A nanobody against a Paenibacillus DUF952 protein

The surface in question belongs to a DUF952 domain-containing protein from Paenibacillus, and consists of a short stretch of helix, several strand segments and nearby loops. The binder is a nanobody. Nothing here has been tested at the bench: every structure and every effect on binding is a model's prediction.

Target sequence: MTIFHFVGQREWDKARGSKCYEPDSLKSEGFIHCCTRIQISGLARRLCEDQPNILLLEMDEALVKKRVIHEDLYGNNQLFPHIYGELNLDAVIGVYTVESAEGDQVTLTPCIDLL

Starting nanobody: QVQLQESGGGLVQAGGSLRLSCAASRSEYSLEDVNWYRQPPGMQRELVATIYSSGDTEYADSVKGRFTISRDRARNTVYLQMNSLKPEDTGVYYCNAMGRNRRKNTLVIYWGQGTQVTVSS

This is the structural model for those sequences.
Amino acid sequence: MTIFHFVGQREWDKARGSKCYEPDSLKSEGFIHCCTRIQISGLARRLCEDQPNILLLEMDEALVKKRVIHEDLYGNNQLFPHIYGELNLDAVIGVYTVESAEGDQVTLTPCIDLL
Amino acid sequence: QVQLQESGGGLVQAGGSLRLSCAASRSEYSLEDVNWYRQPPGMQRELVATIYSSGDTEYADSVKGRFTISRDRARNTVYLQMNSLKPEDTGVYYCNAMGRNRRKNTLVIYWGQGTQVTVSS
Repeated sequence: MTIFHFVGQREWDKARGSKCYEPDSLKSEGFIHCCTRIQISGLARRLCEDQPNILLLEMDEALVKKRVIHEDLYGNNQLFPHIYGELNLDAVIGVYTVESAEGDQVTLTPCIDLL
Repeated sequence: QVQLQESGGGLVQAGGSLRLSCAASRSEYSLEDVNWYRQPPGMQRELVATIYSSGDTEYADSVKGRFTISRDRARNTVYLQMNSLKPEDTGVYYCNAMGRNRRKNTLVIYWGQGTQVTVSS
């Protein structure tokens, strides 16, 4: 199954220089926030309003070494994938620039050089 | 702007059938993965069926054996055949698609406007 994670370009550039990715949510919440494909547009719209230069990581859940749990911790009546530990970078199978998120539509450009 | 056009909804008696269509409004985008969702009155959208670009399909348990998702690649259209309809199948049906624009090397994830399905007892 494919799962996704939003990250700023600067944060991703820093992680690519390391062997794994450890966002602040690991310390504050104990897991990495992810989403499924159908959850992308709602999250992208909110995030693009708050900050520029957002990337979308595409991951193969079967390649993620830490435990992934699909759960509803915050009462949203939908399950979100959470990675309980650092992300091994070889689980990332695609990187995309979020070009726009308007209404329910999201436009993505593949970024092979950021993989 | 790319839009999906749903059609085929309507009023039908329990036990009846409907066929929904989901088509891309612009020919430059080829439909890849397509989902059908439904939103029952007063409830959240729920996934009903998926057809992947591979041709593989998945269904919600509540519709297995009654609903069939299929694709006509020549028409760039995805269908949802709904048989043995029940009142609990009532809702607005939406398609959600990933479309590829190979000329611009972009992907678009987008929704249709929805089509109403009402199943009377």

Residues are numbered sequentially along each chain, without an antibody numbering scheme. Each round makes substitutions in the incumbent, the best binder so far. The first incumbent is the starting nanobody, which the model cannot place on the target with confidence.

Round 1. Once V34S in CDR1 and T106I in CDR3 are made, binding is expected to stay about level with the incumbent. One site gains a hydroxyl and the other loses one, but the binder's position remains uncertain. The starting sequence is kept.

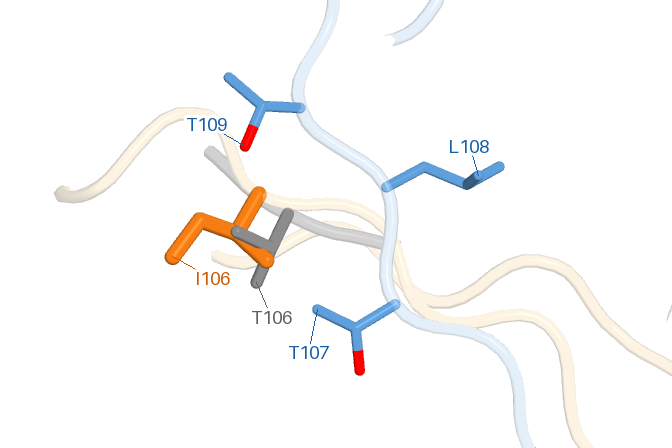
T106I near target T107, L108 and T109, with the old side chain gray, the new one orange and target residues blue. The close-ups each come from a single predicted structure, whose polar contacts are dashed; the text follows the consensus of the predictions, so the two can differ.

Round 2. Here D33Y in CDR1 and I109V in CDR3 lower predicted binding. An acid becomes an aromatic ring and an isoleucine loses a carbon. Neither version docks reliably, so contacts cannot explain the decline, and the pair is dropped.

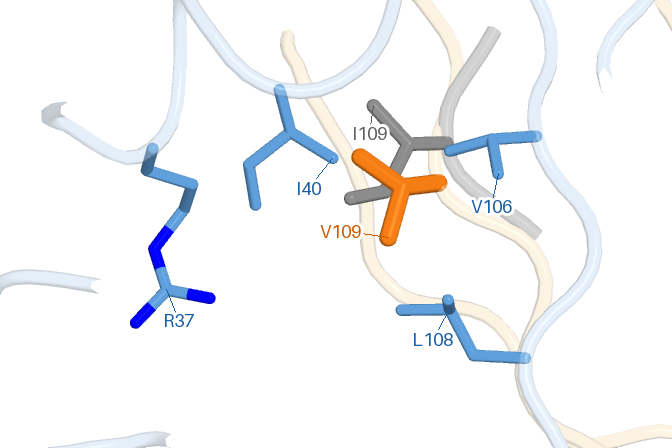
I109V with target R37, I40, V106 and L108.

Round 3. Per the model, D33F with L107R probably impairs recognition of the target. The pair removes a negative charge from CDR1 and adds a positive one to CDR3. There is no dependable complex in which to separate their effects, and neither is kept.

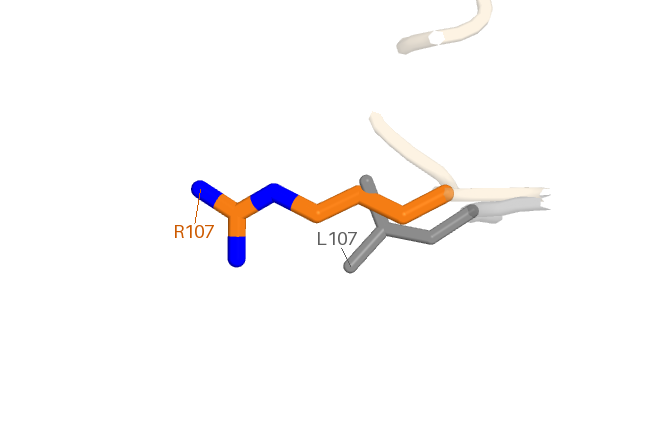
L107R, with the old binder overlaid on the new pose and no target residue near enough to draw.

Round 4. The binder bearing I109V and Y110K is predicted to stick to the target less well than the incumbent. CDR3 trims a hydrophobic side chain and trades a ring for a flexible cation, still without a clear placement. I109V has now appeared in two discarded pairs, but never alone.

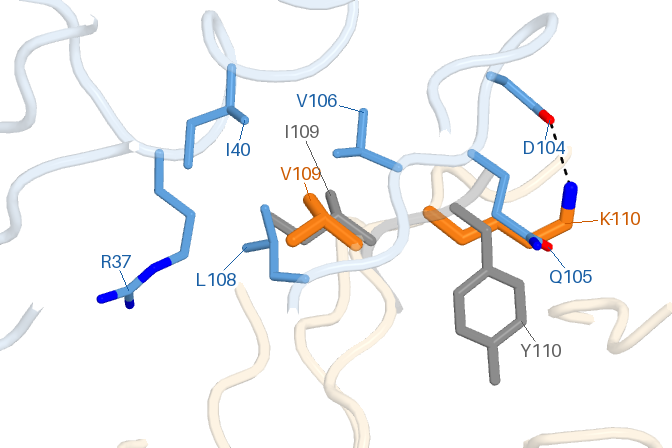
I109V and Y110K with target R37, I40, D104, Q105, V106 and L108.

Round 5. In the N105T variant, the modelled association is weaker than in the incumbent. This lone CDR3 substitution replaces an amide with a branched alcohol, so the loss is its own, although no trustworthy contacts reveal why. The asparagine stays.

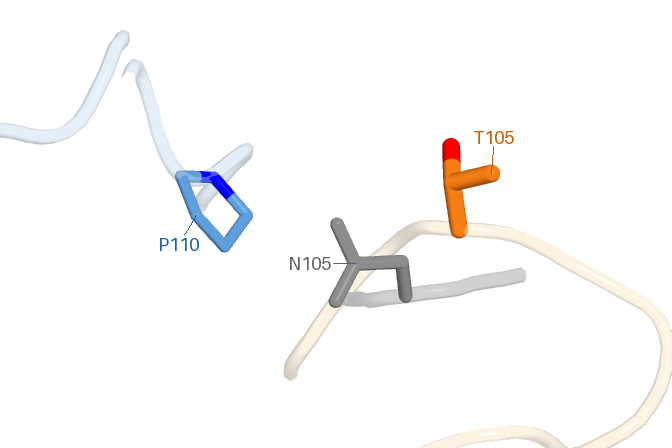
N105T near target P110.

Round 6. The predicted consequence of N35R and Y110L is weakened binding. CDR1 gains a long, charged side chain, while CDR3 exchanges an aromatic for an aliphatic one. The binding mode is still unresolved, and both are set aside.

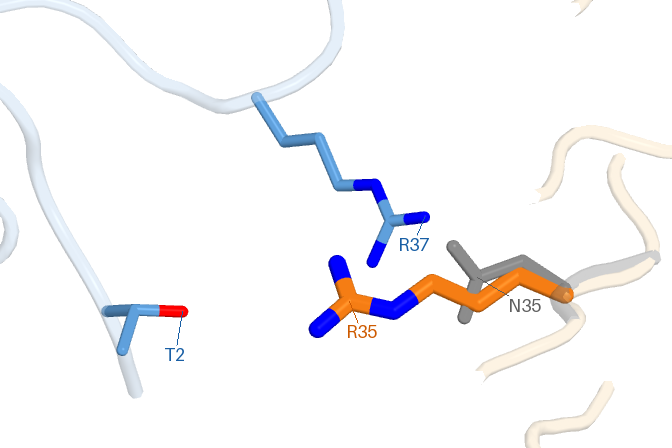
N35R near target T2 and R37, with the old binder overlaid on the new pose.

Round 7. With D33Q and L107W, binding is expected to decrease. Glutamine keeps binder position 33 polar but removes its charge, and tryptophan adds bulk to CDR3. No reliable interface emerges to explain the result, and the incumbent stands.

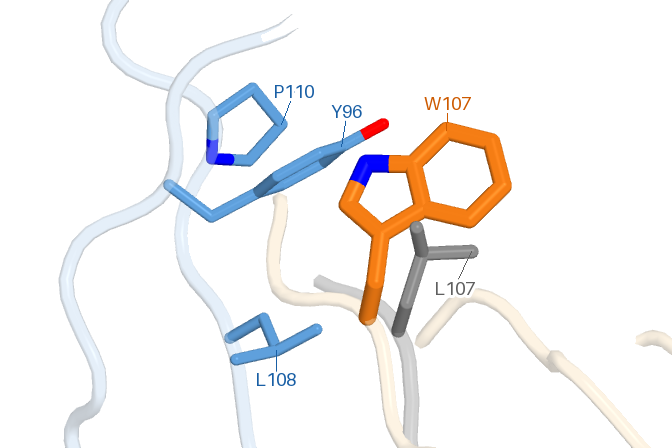
L107W with target Y96, L108 and P110.

Round 8. Here N105W and V108P reduce computed binding. They give CDR3 a large ring and a proline that restricts its backbone. The model again cannot settle on a placement, so the cause is open and the pair is discarded.

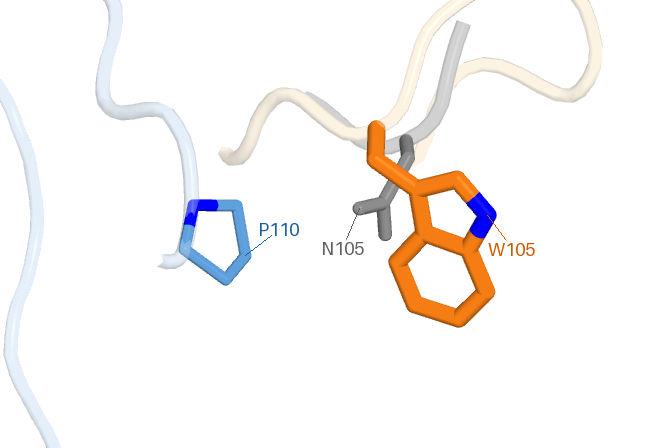
N105W near target P110.

Round 9. Per the model, N35V probably enhances recognition of the target, and by a large margin. The binder now adopts a credible pose, with this CDR1 valine against target R37 in the helix. Arginine has a hydrocarbon stem beneath its charged tip, and a compact nonpolar neighbour plausibly suits that stem better than asparagine, or the arginine tried in round 6. This variant becomes the incumbent.

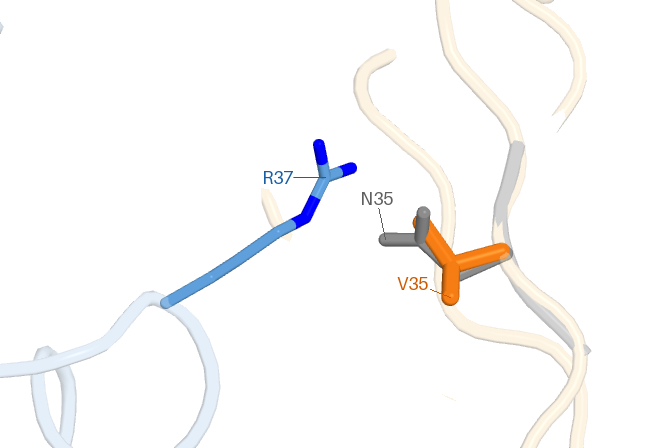
N35V beside target R37, with the old binder overlaid on the new pose.

Round 10. The binder bearing V108Q is predicted to hold the target far less well than the incumbent. The valine rests against Q105 and T107 on a target strand, whereas glutamine leaves the whole pose in doubt. This CDR3 site seems to prefer a compact, branched hydrophobe to a flexible amide, and valine is retained.

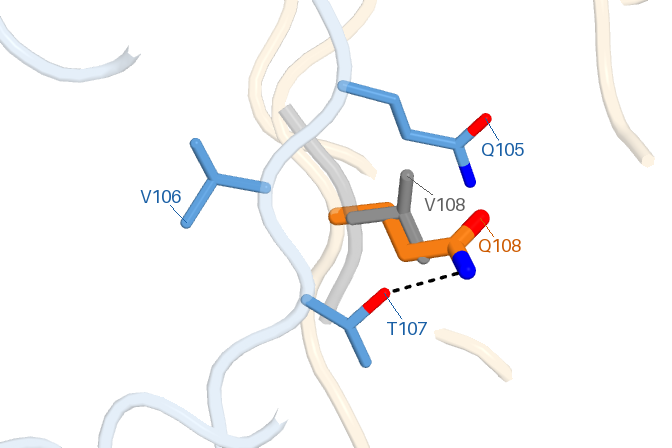
V108Q with target Q105, V106 and T107.

Round 11. In the D33W and M98Y variant, the modelled association is far weaker. In the incumbent, binder D33 makes a hydrogen bond to target R37 involving backbone, and binder M98 in CDR3 grazes the same arginine. Two large rings may crowd this spot, though either could account for the loss of a clear pose. Neither is kept.

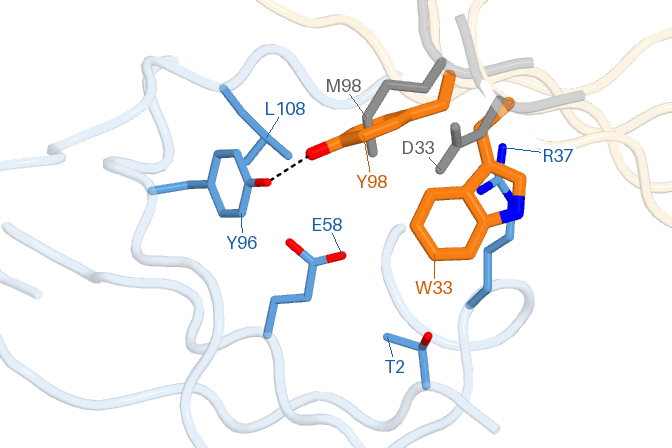
D33W and M98Y with target T2, R37, E58, Y96 and L108.

Round 12. The predicted consequence of N105I and L107A is greatly weakened binding. Binder N105 only brushes target T109 and P110, but binder L107 lies against target Y96 and P110 and forms a main-chain hydrogen bond with target L108. The variant no longer docks convincingly and is dropped. Alanine may leave too little to pack with, but N105I could also contribute.

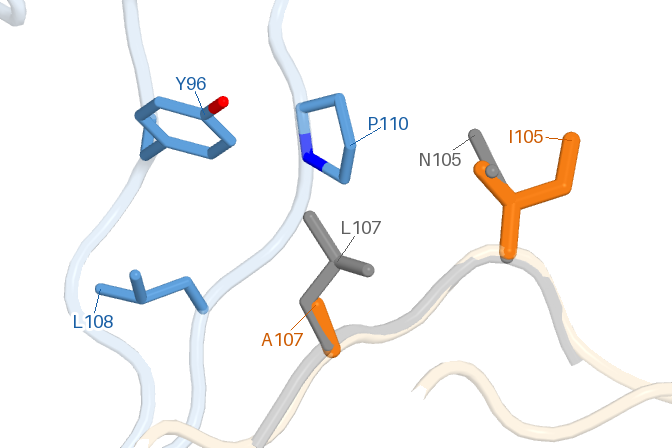
L107A and N105I with target Y96, L108 and P110.

Round 13. Once Y110H is made, binding is expected to decrease. The tyrosine only skims target D104 and Q105, while histidine settles against Q105 and binder Q1 gains a hydrogen bond to it. Meanwhile binder V108 loses its packing on target T107, which may matter more than those gains. The tyrosine stays.

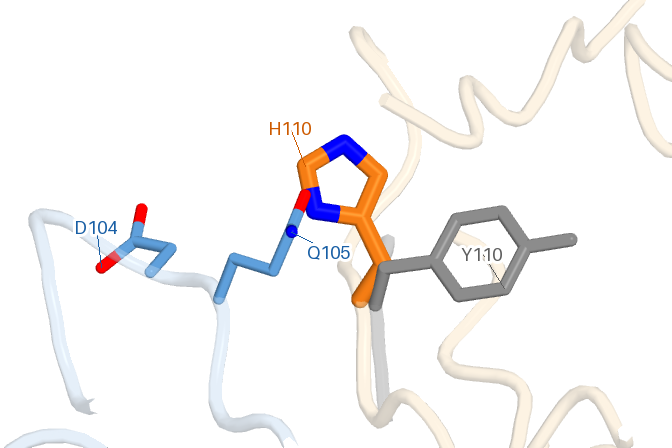
Y110H with target D104 and Q105.

Round 14. Here L107W and I109R sharply lower predicted binding. In the incumbent, these residues hydrogen bond backbone to backbone with target L108 and V106 respectively, much as neighbouring strands do, and binder I109 also leans on target L108. Extra bulk or a charge beside that leucine could disrupt the pairing. The placement becomes unreliable, and both are rejected.

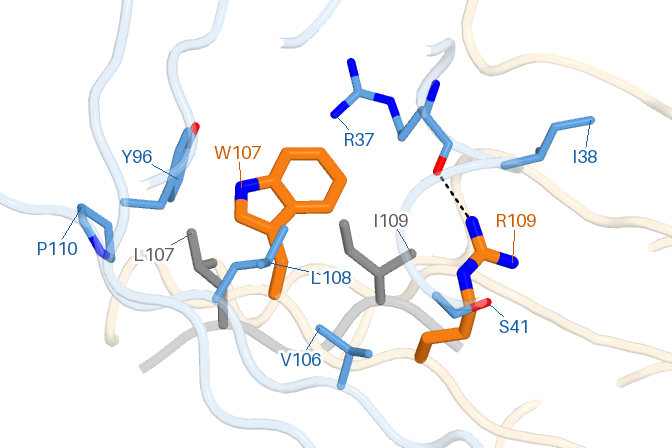
L107W and I109R with target R37, I38, S41, Y96, V106, L108 and P110.

Round 15. Per the model, T106Q with V108I probably improves recognition of the target. Binder T106 makes only glancing contact with target T107, L108 and T109, whereas glutamine packs on target T107. Isoleucine keeps the valine's contact with that threonine but gives up target Q105. A snugger fit around the threonine may explain the gain, though the credit cannot be divided. Both are carried forward.

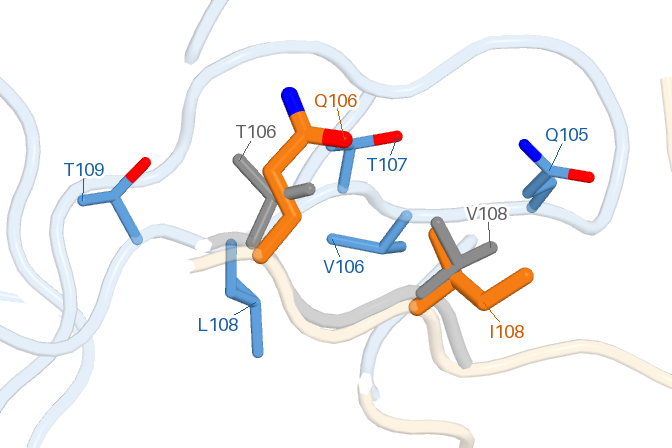
V108I and T106Q with target Q105, V106, T107, L108 and T109.

Round 16. The binder bearing Q106L and I108F is predicted to stick far less well than the incumbent. Both residues that pack on target T107 are replaced, and the model loses confidence in the pose. Both newcomers are hydrophobic, so nonpolar surface alone seems insufficient and shape may matter. The incumbent is unchanged.

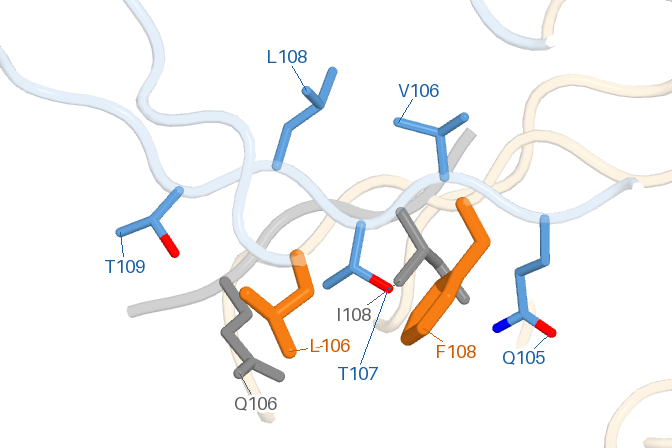
I108F and Q106L with target Q105, V106, T107, L108 and T109.

Round 17. In the N105V and I108P variant, the computed association is much weaker. Binder N105 has only faint contact with target L108 through P110, while binder I108 packs on target T107. Proline could distort the backbone between the two strand-pairing residues, although the valine is not cleared of blame. No dependable pose survives, and the pair is dropped.

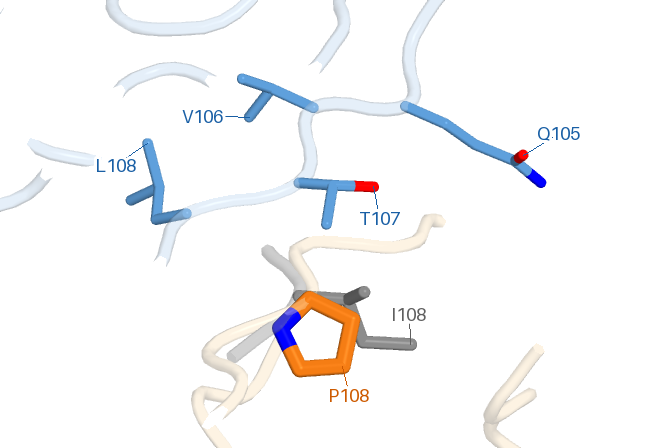
I108P with target Q105, V106, T107 and L108.

Round 18. The predicted consequence of R103E and L107T is strengthened binding. Binder position 103 has no stable target contact with either charge. Threonine preserves the leucine's packing on target Y96 and P110 and its backbone bond to target L108, and adds packing on that leucine. Binder M98 also settles against target R37 and Y96. Threonine's branched shape favors strands, which may help, but the charge reversal could act indirectly. Both enter the incumbent.

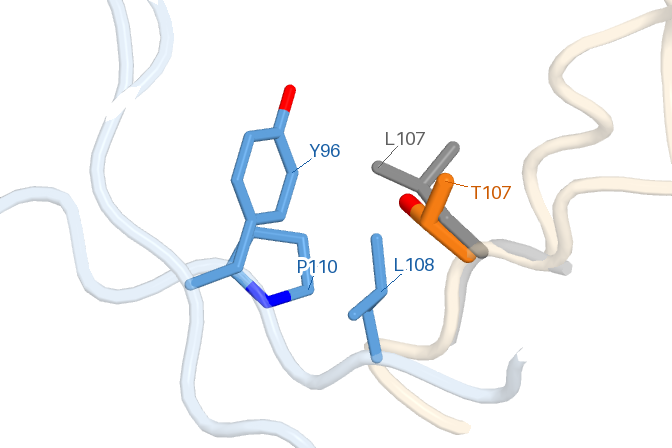
L107T with target Y96, L108 and P110.

Round 19. With M98T and Y110N, binding is expected to fall steeply. Threonine trades methionine's packing on target R37 and Y96 for a hydrogen bond to R37. Asparagine hydrogen bonds to and packs on target Q105, which the tyrosine only skims, and binder V2 and I108 gain contacts there too. Binder T107, however, loses target P110. The new contacts apparently do not repay the lost packing, and neither substitution is kept.

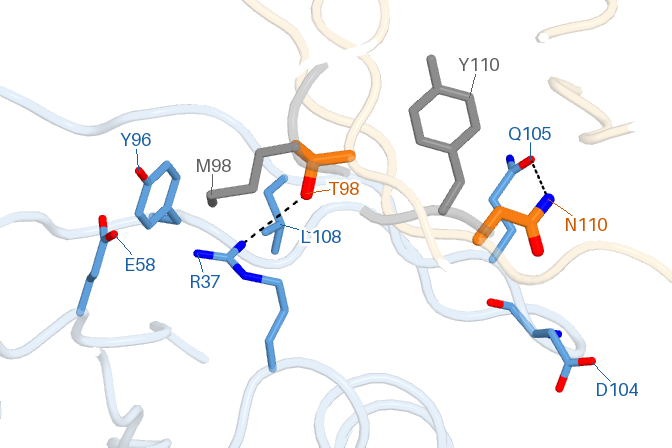
M98T and Y110N with target R37, E58, Y96, D104, Q105 and L108.

The best design overall comes from round 18 and carries N35V, R103E, T106Q, L107T and V108I. It is predicted to bind far better than the start, with moderate confidence in its interface.

Final nanobody: QVQLQESGGGLVQAGGSLRLSCAASRSEYSLEDVVWYRQPPGMQRELVATIYSSGDTEYADSVKGRFTISRDRARNTVYLQMNSLKPEDTGVYYCNAMGRNREKNQTIIYWGQGTQVTVSS

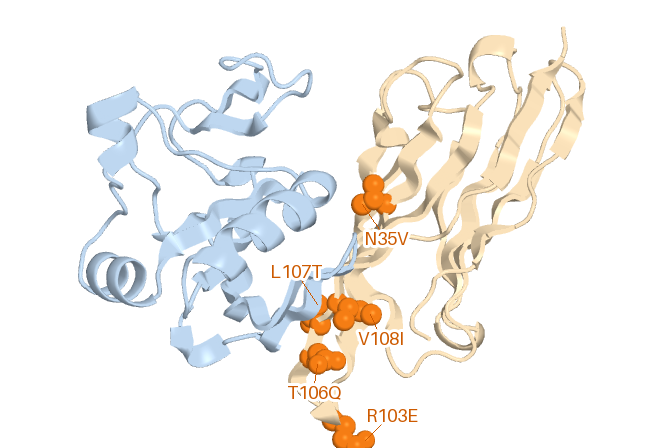
The whole final complex, with the target pale blue, the binder pale orange and side chains that differ from the start as orange spheres.

The predictions favor a binder that grips both the helix and the strand. At the helix, target R37 is cradled by binder V35, N96 and M98 and forms a salt bridge with binder D33, although that acid also lies near the like-charged target E58. A small hydrophobe at binder 35 has the clearest support, while an acid at 33 and methionine at 98 are suggested by contacts and paired substitutions. Framework residues Y37 and W111 cover target I38. At the margins, binder Q44 and E58 hydrogen bond to the backbone of target N77 and M1 respectively, and binder R100 packs on target P110.

Along the strand, the model favors backbone pairing through binder 107 and 109, with threonine or leucine at 107 against target Y96 and P110, and isoleucine at 109 against target L108. Target T107 is best served by valine or isoleucine at binder 108, with glutamine at 106 alongside the isoleucine. The predictions argue against glutamine at binder 108 and, less directly, against proline there or large rings at 33, 98, 107 and 108. Binder N105 and Y110 are best left alone despite their light contacts, and extra hydrogen bonds to target Q105 do not appear worth any loss of packing.